# Tuning a minibinder against the terminase small subunit

The target was the terminase small subunit, and the starting design was a helical minibinder of 63 residues. All structures and binding effects described here are model predictions, and experiments might show something different.

Target sequence: MSFMQLKEGKELITARNKIEKDLKQQLKDKNLTSPIYEDRVNAYLYYWDMEQNLLRDINERGFYVEYDNGGGQKGTRKNDSALLLQKYTKQAMDILQFLSLKPPSEVKNTGSELHDPAL

Starting binder sequence: SDEDDKLIDELFERLKKALEEGKNKEEIKEMLIEVAEEIASKMNSPSLAQAIFLYVQKVIKDL

In silico complex, binder last:
């Protein structure tokens, strides 16, 4: 994963709207008009939102953080946001694969090419 | 939608104005909530409307 500038504020919300419009247009192009498909796009957007929050936390605190459990134990451990990011990225990619949708241009290129599921 | 893009522009202009014109944290909070509610009610996307509420809640928390 390459380090990228994180979108904030208006740019973040605008990018989110562009992603939503892109994915809903792809559903329309494939004639996937049942509410269940839009529900899956909404779920994708939730995971995308969580990915942005987790990336922001990693940017601020790094991949390893100090801990103090209040009992005198101190050390470093992997930032929980990095672990959760892997899970939410997987969930988001699974949705795109299930719907056979291409990742929108606003999404980072993290190996989410889904157009060739059959080989 | 394209209409939702314009609403996003309006949202951020009004959030900025509320942050600049509010006299204290409680007044700013009330103004931010009012803007978020009005803008979200006009949006065509419920998912986007919810994202706006979450964003404004974060702004309020950081006051």
């Amino acid at each position: 994963m390459s380090f990228m500038q994180l979108k904030e504020g208006k740019e973040l919300i605008t990018a989110r709207n562009k992603i939503e419009k892109d994915l809903k247009q792809q559903l329309k192009d494939k004639n996937l008009t049942s509410p269940i498909y839009e529900d899956r796009v909404n779920a994708y957007l939730y995971y995308w939102d969580m990915e942005q929050n987790l990336l922001r936390d990693i940017n601020e605190r790094g991949f390893y953080v100090e801990y103090d459990n209040g009992g005198g134990q101190k050390g470093t451990r992997k930032n929980d946001s990095a672990l959760l990011l892997q899970k939410y990225t997987k969930q988001a990619m699974d949705i795109l694969q299930f719907l056979s949708l291409k990742p929108p241009s606003e999404v980072k290129n993290t190996g989410s090419e889904l157009h060739d599921p059959a080989l | 939608s394209d209409e939702d893009d314009k609403l996003i522009d309006e949202l951020f202009e009004r959030l900025k104005k509320a942050l600049e014109e509010g006299k204290n944290k409680e007044e700013i909070k009330e103004m931010l909530i009012e803007v978020a509610e009005e803008i979200a009610s006009k949006m065509n996307s419920p998912s986007l409307a919810q994202a706006i509420f979450l964003y404004v809640q974060k702004v309020i928390k950081d006051l």

The binder laid its first and third helices against a helical face of the target. From helix 1, Phe12 rested on the target's Gly9, Lys10 and Ile13, and Ile8 on its Ile13 and Asn17. The binder's Asp2 and Asp5 formed salt bridges with target Lys21, and its Asp9 with target Lys10. In a binder loop, Ser45 hydrogen-bonded to target Glu20. Along helix 3, Ser47 and Ala51 met target Arg16, Leu48 touched target Asn17, Tyr55 covered target Gly9, and Lys58 lay near target Arg56.

At each step, a script mutated the best binder so far, called the reference.

Step 1. Asp5Tyr/Ile8Gln changed helix 1, where Asp5 had bonded to the target's Asn17 and Lys21, and Ile8 had leaned on its Ile13 and Asn17. Predicted association was disfavored relative to the starting design, which remained the reference. The variant had no reliable placement on the target. Removing a salt bridge while making a nonpolar contact polar probably cost grip, though the effects could not be separated.

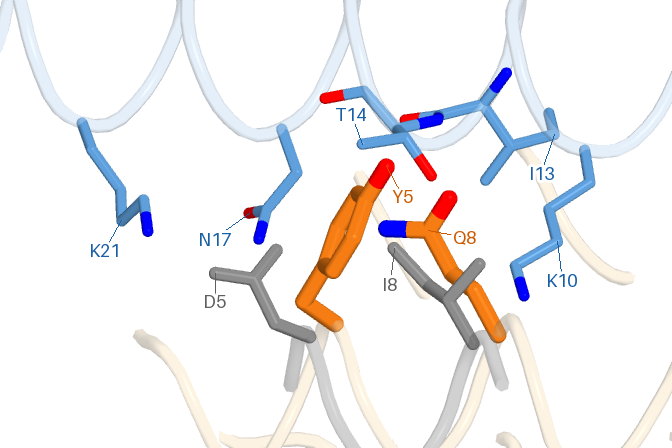
Asp5Tyr/Ile8Gln laid onto the earlier pose, with old side chains in gray, new ones in orange, and target Lys10, Ile13, Thr14, Asn17 and Lys21 in blue. Throughout, dashed lines are the polar contacts of just the one model drawn; the text counts only contacts that most of the models share.

Step 2. Gln50Lys/Lys61Arg altered two helix 3 residues that had no consistent contact with the target. Binding was expected to be weaker than the reference's, and the pair was dropped. No dependable binding arrangement emerged, a result the original contacts did not explain.

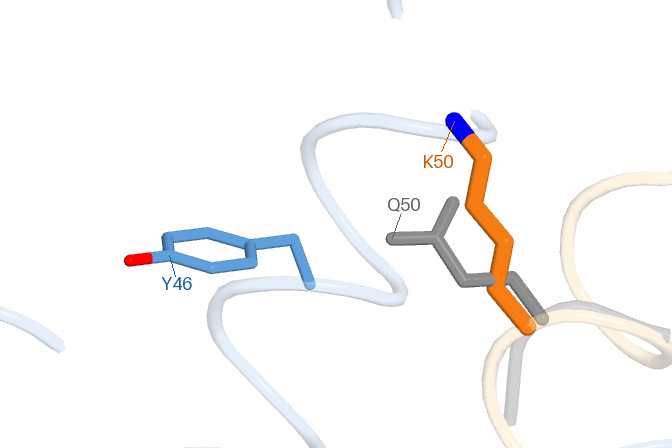
Gln50Lys, shown with target Tyr46.

Step 3. Asp9Tyr/Phe12Glu/Leu48His replaced the partner of target Lys10, the ring over target Gly9, Lys10 and Ile13, and the leucine against target Asn17. This binder was predicted to engage far less tightly than the reference and was discarded. It could not be placed with confidence. A charge on a largely nonpolar patch is usually costly, but the lost salt bridge or leucine could also have been responsible.

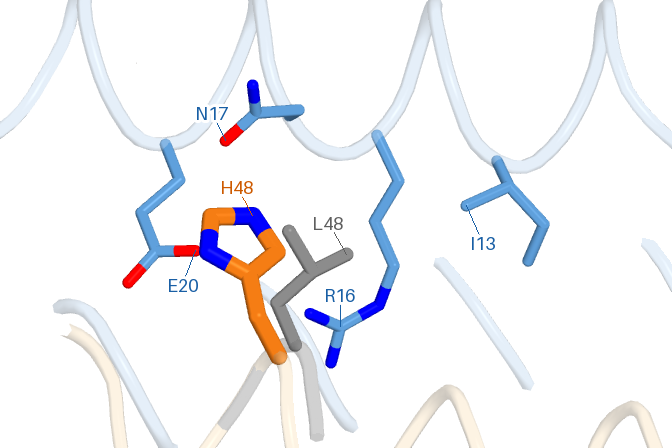
Leu48His laid onto the earlier pose, with target Ile13, Arg16, Asn17 and Glu20.

Step 4. Ile33Glu/Val35Ile/Lys61Arg changed two residues in helix 2 and one in helix 3, none in regular contact with the target. Computed association was strongly favored over the reference, and this variant took its place. The new side chains also stayed off the target, but binder Ser1 gained a backbone hydrogen bond to target Asn17, and binder Lys58 no longer sat close to the like charge of target Arg56. The benefit may have come indirectly, through helix packing or surface charge.

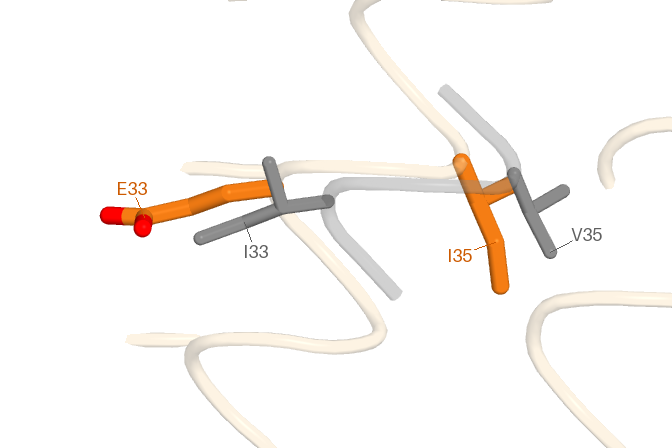
Ile33Glu/Val35Ile, with no target residue near enough to draw.

Step 5. Leu48Ile/Ala51Glu altered the helix 3 residues lying against target Asn17 and Arg16, respectively. Expected binding was much weaker than the reference's, so neither mutation was kept. The model found no convincing pose. Glutamate beside arginine looks attractive, but a salt bridge needs suitable geometry, and the target's acidic Asp49 was also nearby. Isoleucine, which branches close to the backbone, may also have fitted poorly.

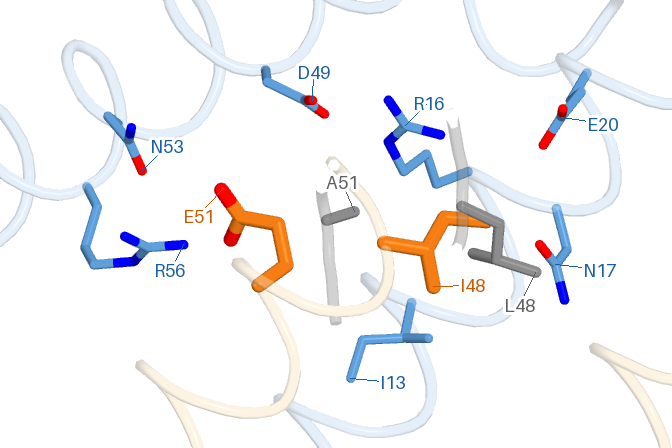
Leu48Ile/Ala51Glu, with target residues including Arg16, Asn17, Glu20 and Asp49.

Step 6. Asn44Glu/Phe53Lys put charges at a loop position and a helix 3 position, both without a steady target partner. The binder bearing them was modelled as engaging more tightly and became the reference. Neither new residue gained a lasting contact, so the interface offered no direct explanation.

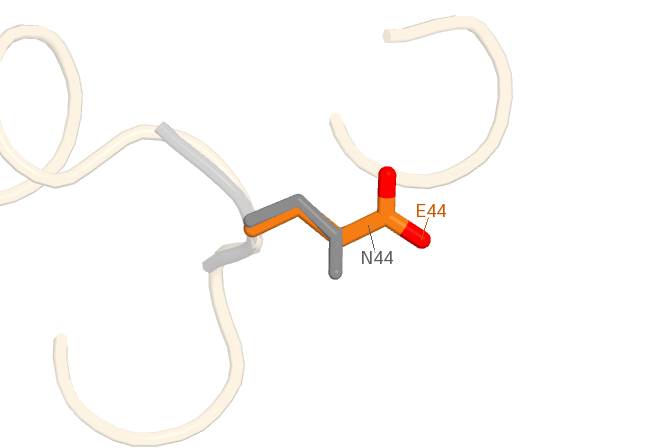
Asn44Glu, with no target residue within drawing range.

Step 7. Asp9Glu/Ala51His lengthened the acid paired with target Lys10 and enlarged the alanine against target Arg16. Predicted association was on par with the reference, which was retained. Binder Glu9 kept the salt bridge and also lay along target Lys10. Binder His51 nestled against the target's Ile13 and Arg16 and hydrogen-bonded to its Arg16 and Asp49. Position 51 could apparently hold a larger side chain, although the added contacts brought no net gain.

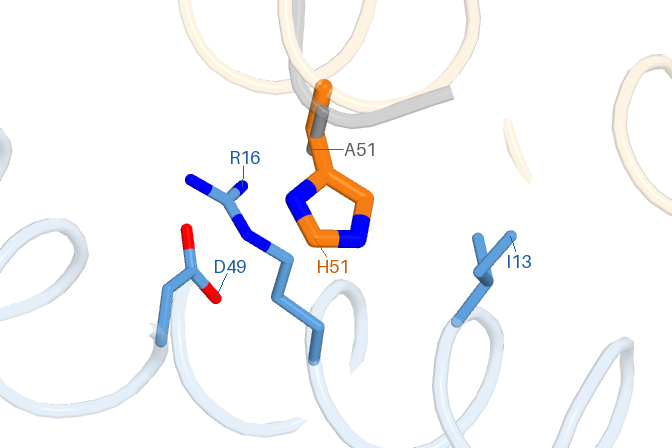
Ala51His, with target Ile13, Arg16 and Asp49.

Step 8. Phe12His/Ala51Asn/Tyr55Phe changed both rings that covered target Gly9 and Ile13, along with the alanine beside target Arg16. Binding was expected to be far weaker than the reference's, and the variant was set aside. It had no well-defined position on the target. Histidine is smaller and more polar than phenylalanine and may have covered the patch poorly, but the other mutations could have contributed.

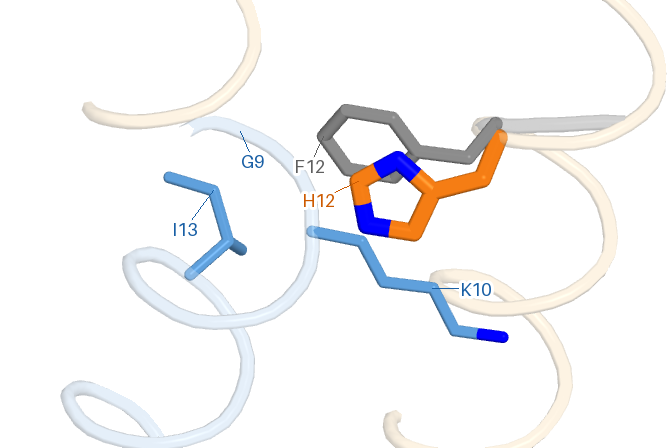
Phe12His laid onto the earlier pose, with target Gly9, Lys10 and Ile13.

Step 9. Asp2Arg/Phe12Ala/Ser47Pro replaced an acid paired with target Lys21, the ring over target Gly9, Lys10 and Ile13, and a serine hydrogen-bonded to target Arg16. This binder was predicted to engage less tightly than the reference and was not kept. It sat differently, with Ala12 against target Tyr64, Pro47 against target Leu85 and Thr89, and Arg2 without a regular partner. Losing several anchors together probably made the original site less attractive.

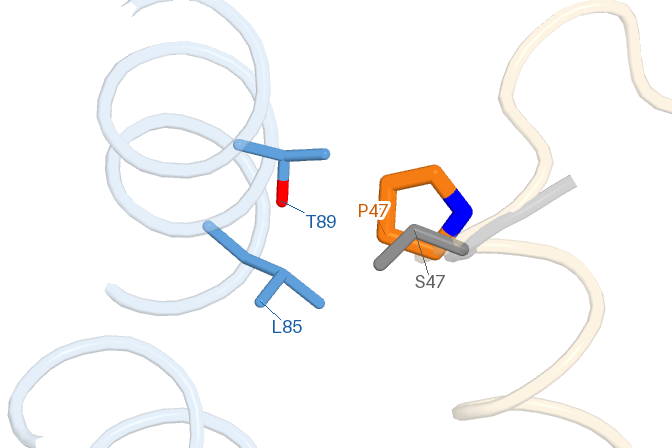
Ser47Pro with target Leu85 and Thr89, the old binder laid onto the variant's pose.

Step 10. Leu54Ala/Lys58Glu trimmed a leucine with no stable target contact and reversed the charge of a lysine that, in this reference, again lay near target Arg56. Computed association was favored over the reference, and both mutations were carried forward. Binder Glu58 formed a salt bridge with that arginine. Elsewhere, the binder's Phe12 and Leu19 reached target Leu6, and its Lys16 met target Phe3. Turning repulsion into attraction plausibly helped, as might the extra packing, but neither mutation was tested alone.

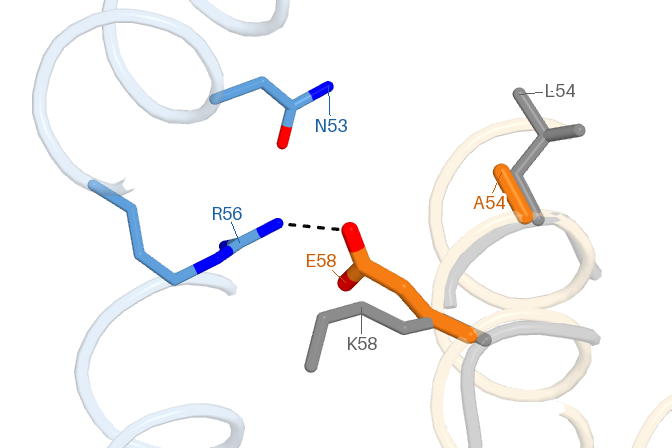
Leu54Ala/Lys58Glu, with target Asn53 and Arg56.

Step 11. Asp4Tyr/Ala51Tyr replaced an aspartate that only grazed target Asn17 and the alanine against target Arg16. Expected binding was much weaker than the reference's, and the pair was rejected. No trustworthy pose was found. Since histidine had been tolerated at position 51, tyrosine may have been too long or unable to make the same hydrogen bonds. An effect from position 4 remained possible.

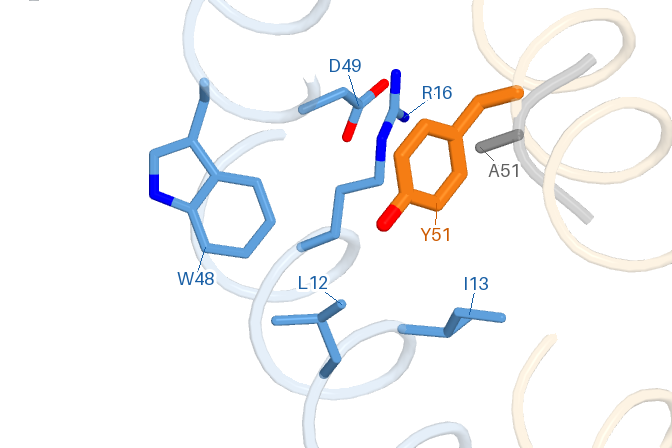
Ala51Tyr laid onto the earlier pose, with target Leu12, Ile13, Arg16, Trp48 and Asp49.

Step 12. Ile52Val/Val59Leu shortened a side chain touching target Ile13 and lengthened one with no persistent target contact. The binder was predicted to engage about as tightly as the reference, which stayed. Its Val52 still touched target Ile13, while its Leu59 reached target Met1, Gln5 and Leu6. These conservative changes may each have mattered little, or may have offset one another.

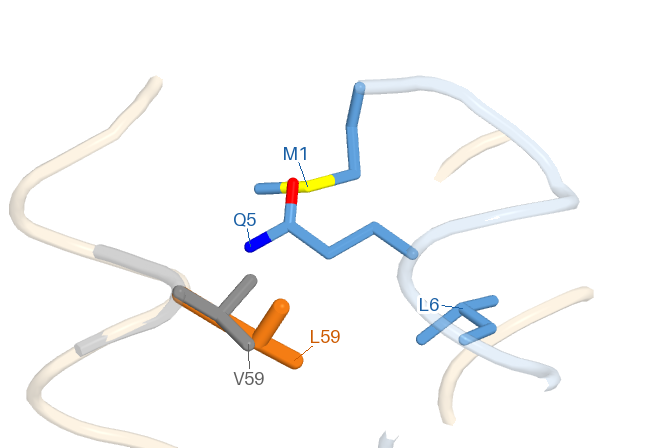
Val59Leu, with target Met1, Gln5 and Leu6.

Step 13. Glu44Asn/Ala54Leu restored two starting residues at positions with no steady hold on the target. Modelled association was on par with the reference, so the reversions were not adopted. Neither restored residue gained a partner, and the salt bridge from binder Glu58 to target Arg56 disappeared. This suggested that the binder's Glu44, its Ala54 and that bridge were not essential.

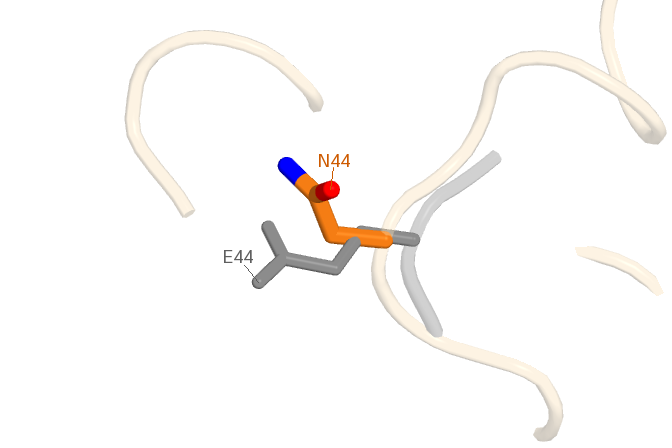
Glu44Asn, with no target residue close enough to show.

Step 14. Asp4Glu/Tyr55Phe extended the acid that brushed target Asn17 and removed the hydroxyl from a tyrosine that hydrogen-bonded to the backbone of target Gln5. Binding was expected to roughly match the reference's, and the reference stood. Binder Phe55 lay against target Gln5, Leu6, Gly9 and Ile13, suggesting that the ring mattered more than the hydroxyl. Binder Glu4 paired with target Lys21, perhaps compensating as the binder's Asp2 and Asp5 lost their bridges to it and its Ser1 let go of target Asn17.

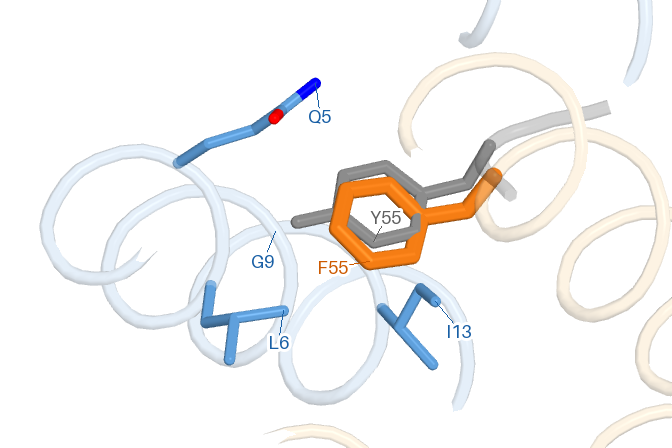
Tyr55Phe, with target Gln5, Leu6, Gly9 and Ile13.

Step 15. Phe12Gln/Tyr55Phe changed the ring spanning target Leu6, Gly9, Lys10 and Ile13, and the tyrosine touching target Gln5, Gly9 and Ile13. This binder was predicted to engage far less tightly than the reference and was dropped. It shifted to another pose, with Gln12 at target Tyr64 and Phe55 among target Met1, Phe3, Phe63 and Tyr64. Because Tyr55Phe had been tolerated in step 14, losing the large nonpolar ring at position 12 was the likelier cause.

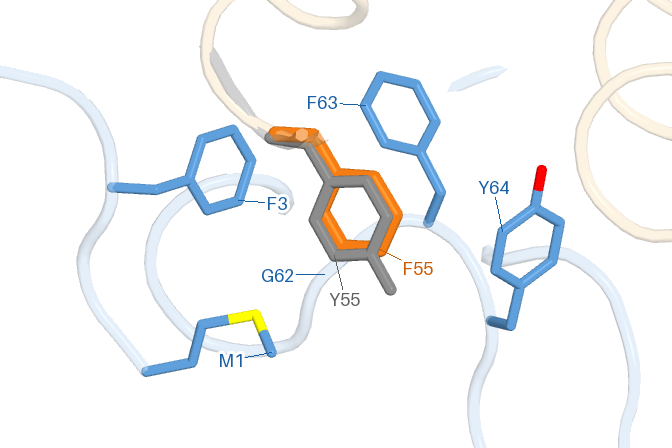
Tyr55Phe with target Met1, Phe3, Phe63 and Tyr64, the old binder laid onto the variant's pose.

Step 16. Ile28Lys/Gln50Lys/Glu58Lys put lysines at two positions without regular target contacts and at the one bridged to target Arg56. Predicted association was on par with the reference, which was kept. None of the lysines held on to the target, and the packing against target Phe3 and Leu6 gained in step 10 was lost. The contacts did not explain why this cost so little, which cautioned against giving Glu58 all the credit for that earlier gain.

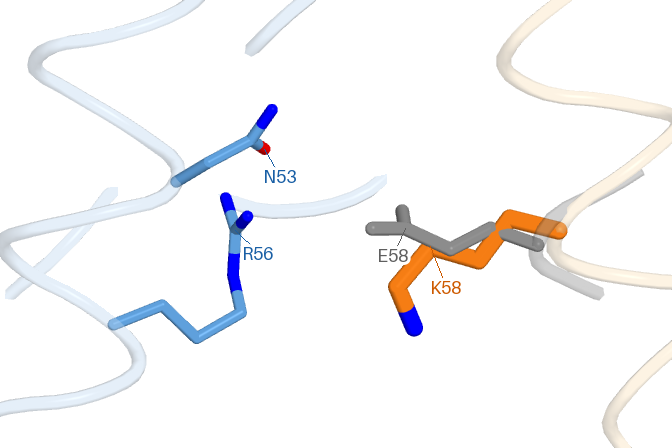
Glu58Lys, with target Asn53 and Arg56.

The best design overall came from step 10. It carried Ile33Glu/Val35Ile/Asn44Glu/Phe53Lys/Leu54Ala/Lys58Glu/Lys61Arg and was predicted, in a confidently modelled pose, to bind far better than the starting design.

Final binder sequence: SDEDDKLIDELFERLKKALEEGKNKEEIKEMLEEIAEEIASKMESPSLAQAIKAYVQEVIRDL

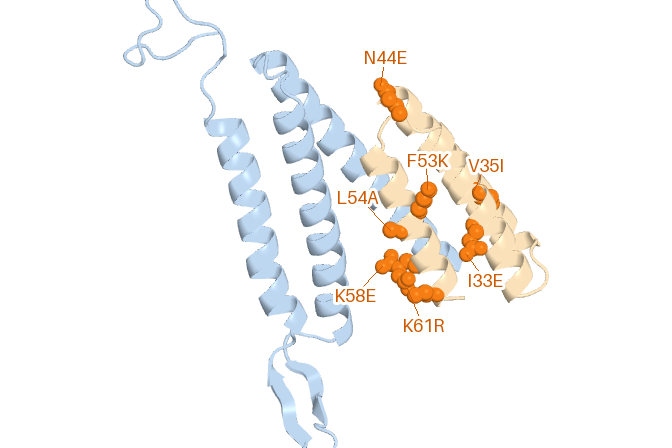
The whole final complex, with the target in pale blue, the binder in pale orange and side chains that differ from the start as orange spheres.

For this target, the predictions favored nonpolar cover over its Leu6, Gly9 and Ile13. The binder supplied this with Phe12 and an aromatic ring at position 55, either tyrosine or phenylalanine, supported by Ile8, Leu15, Leu19 and Ile52. Beside that patch, the favored design kept Leu48 against target Asn17 and a small alanine at position 51 against target Arg16, where histidine was also tolerated.

Around the edge, the predictions favored acids facing the target's positive charges: aspartate or glutamate at binder position 9 for target Lys10, and acids among positions 2, 4 and 5 for target Lys21. The binder's Ser45 and Ser47 added hydrogen bonds to target Glu20 and Arg16. Its Glu58 suited target Arg56 but appeared dispensable. Positions away from the interface were worth exploring too, since some predicted gains came entirely from mutations there.

The clearest thing to avoid was a smaller or polar replacement for binder Phe12, as every variant with one had weaker predicted binding. The predictions also disfavored variants with glutamate, asparagine or tyrosine at position 51, and the one that gave up Asp5 and Ile8 together. Each of these mutations came with others, so the warnings apply most firmly to the combinations tried.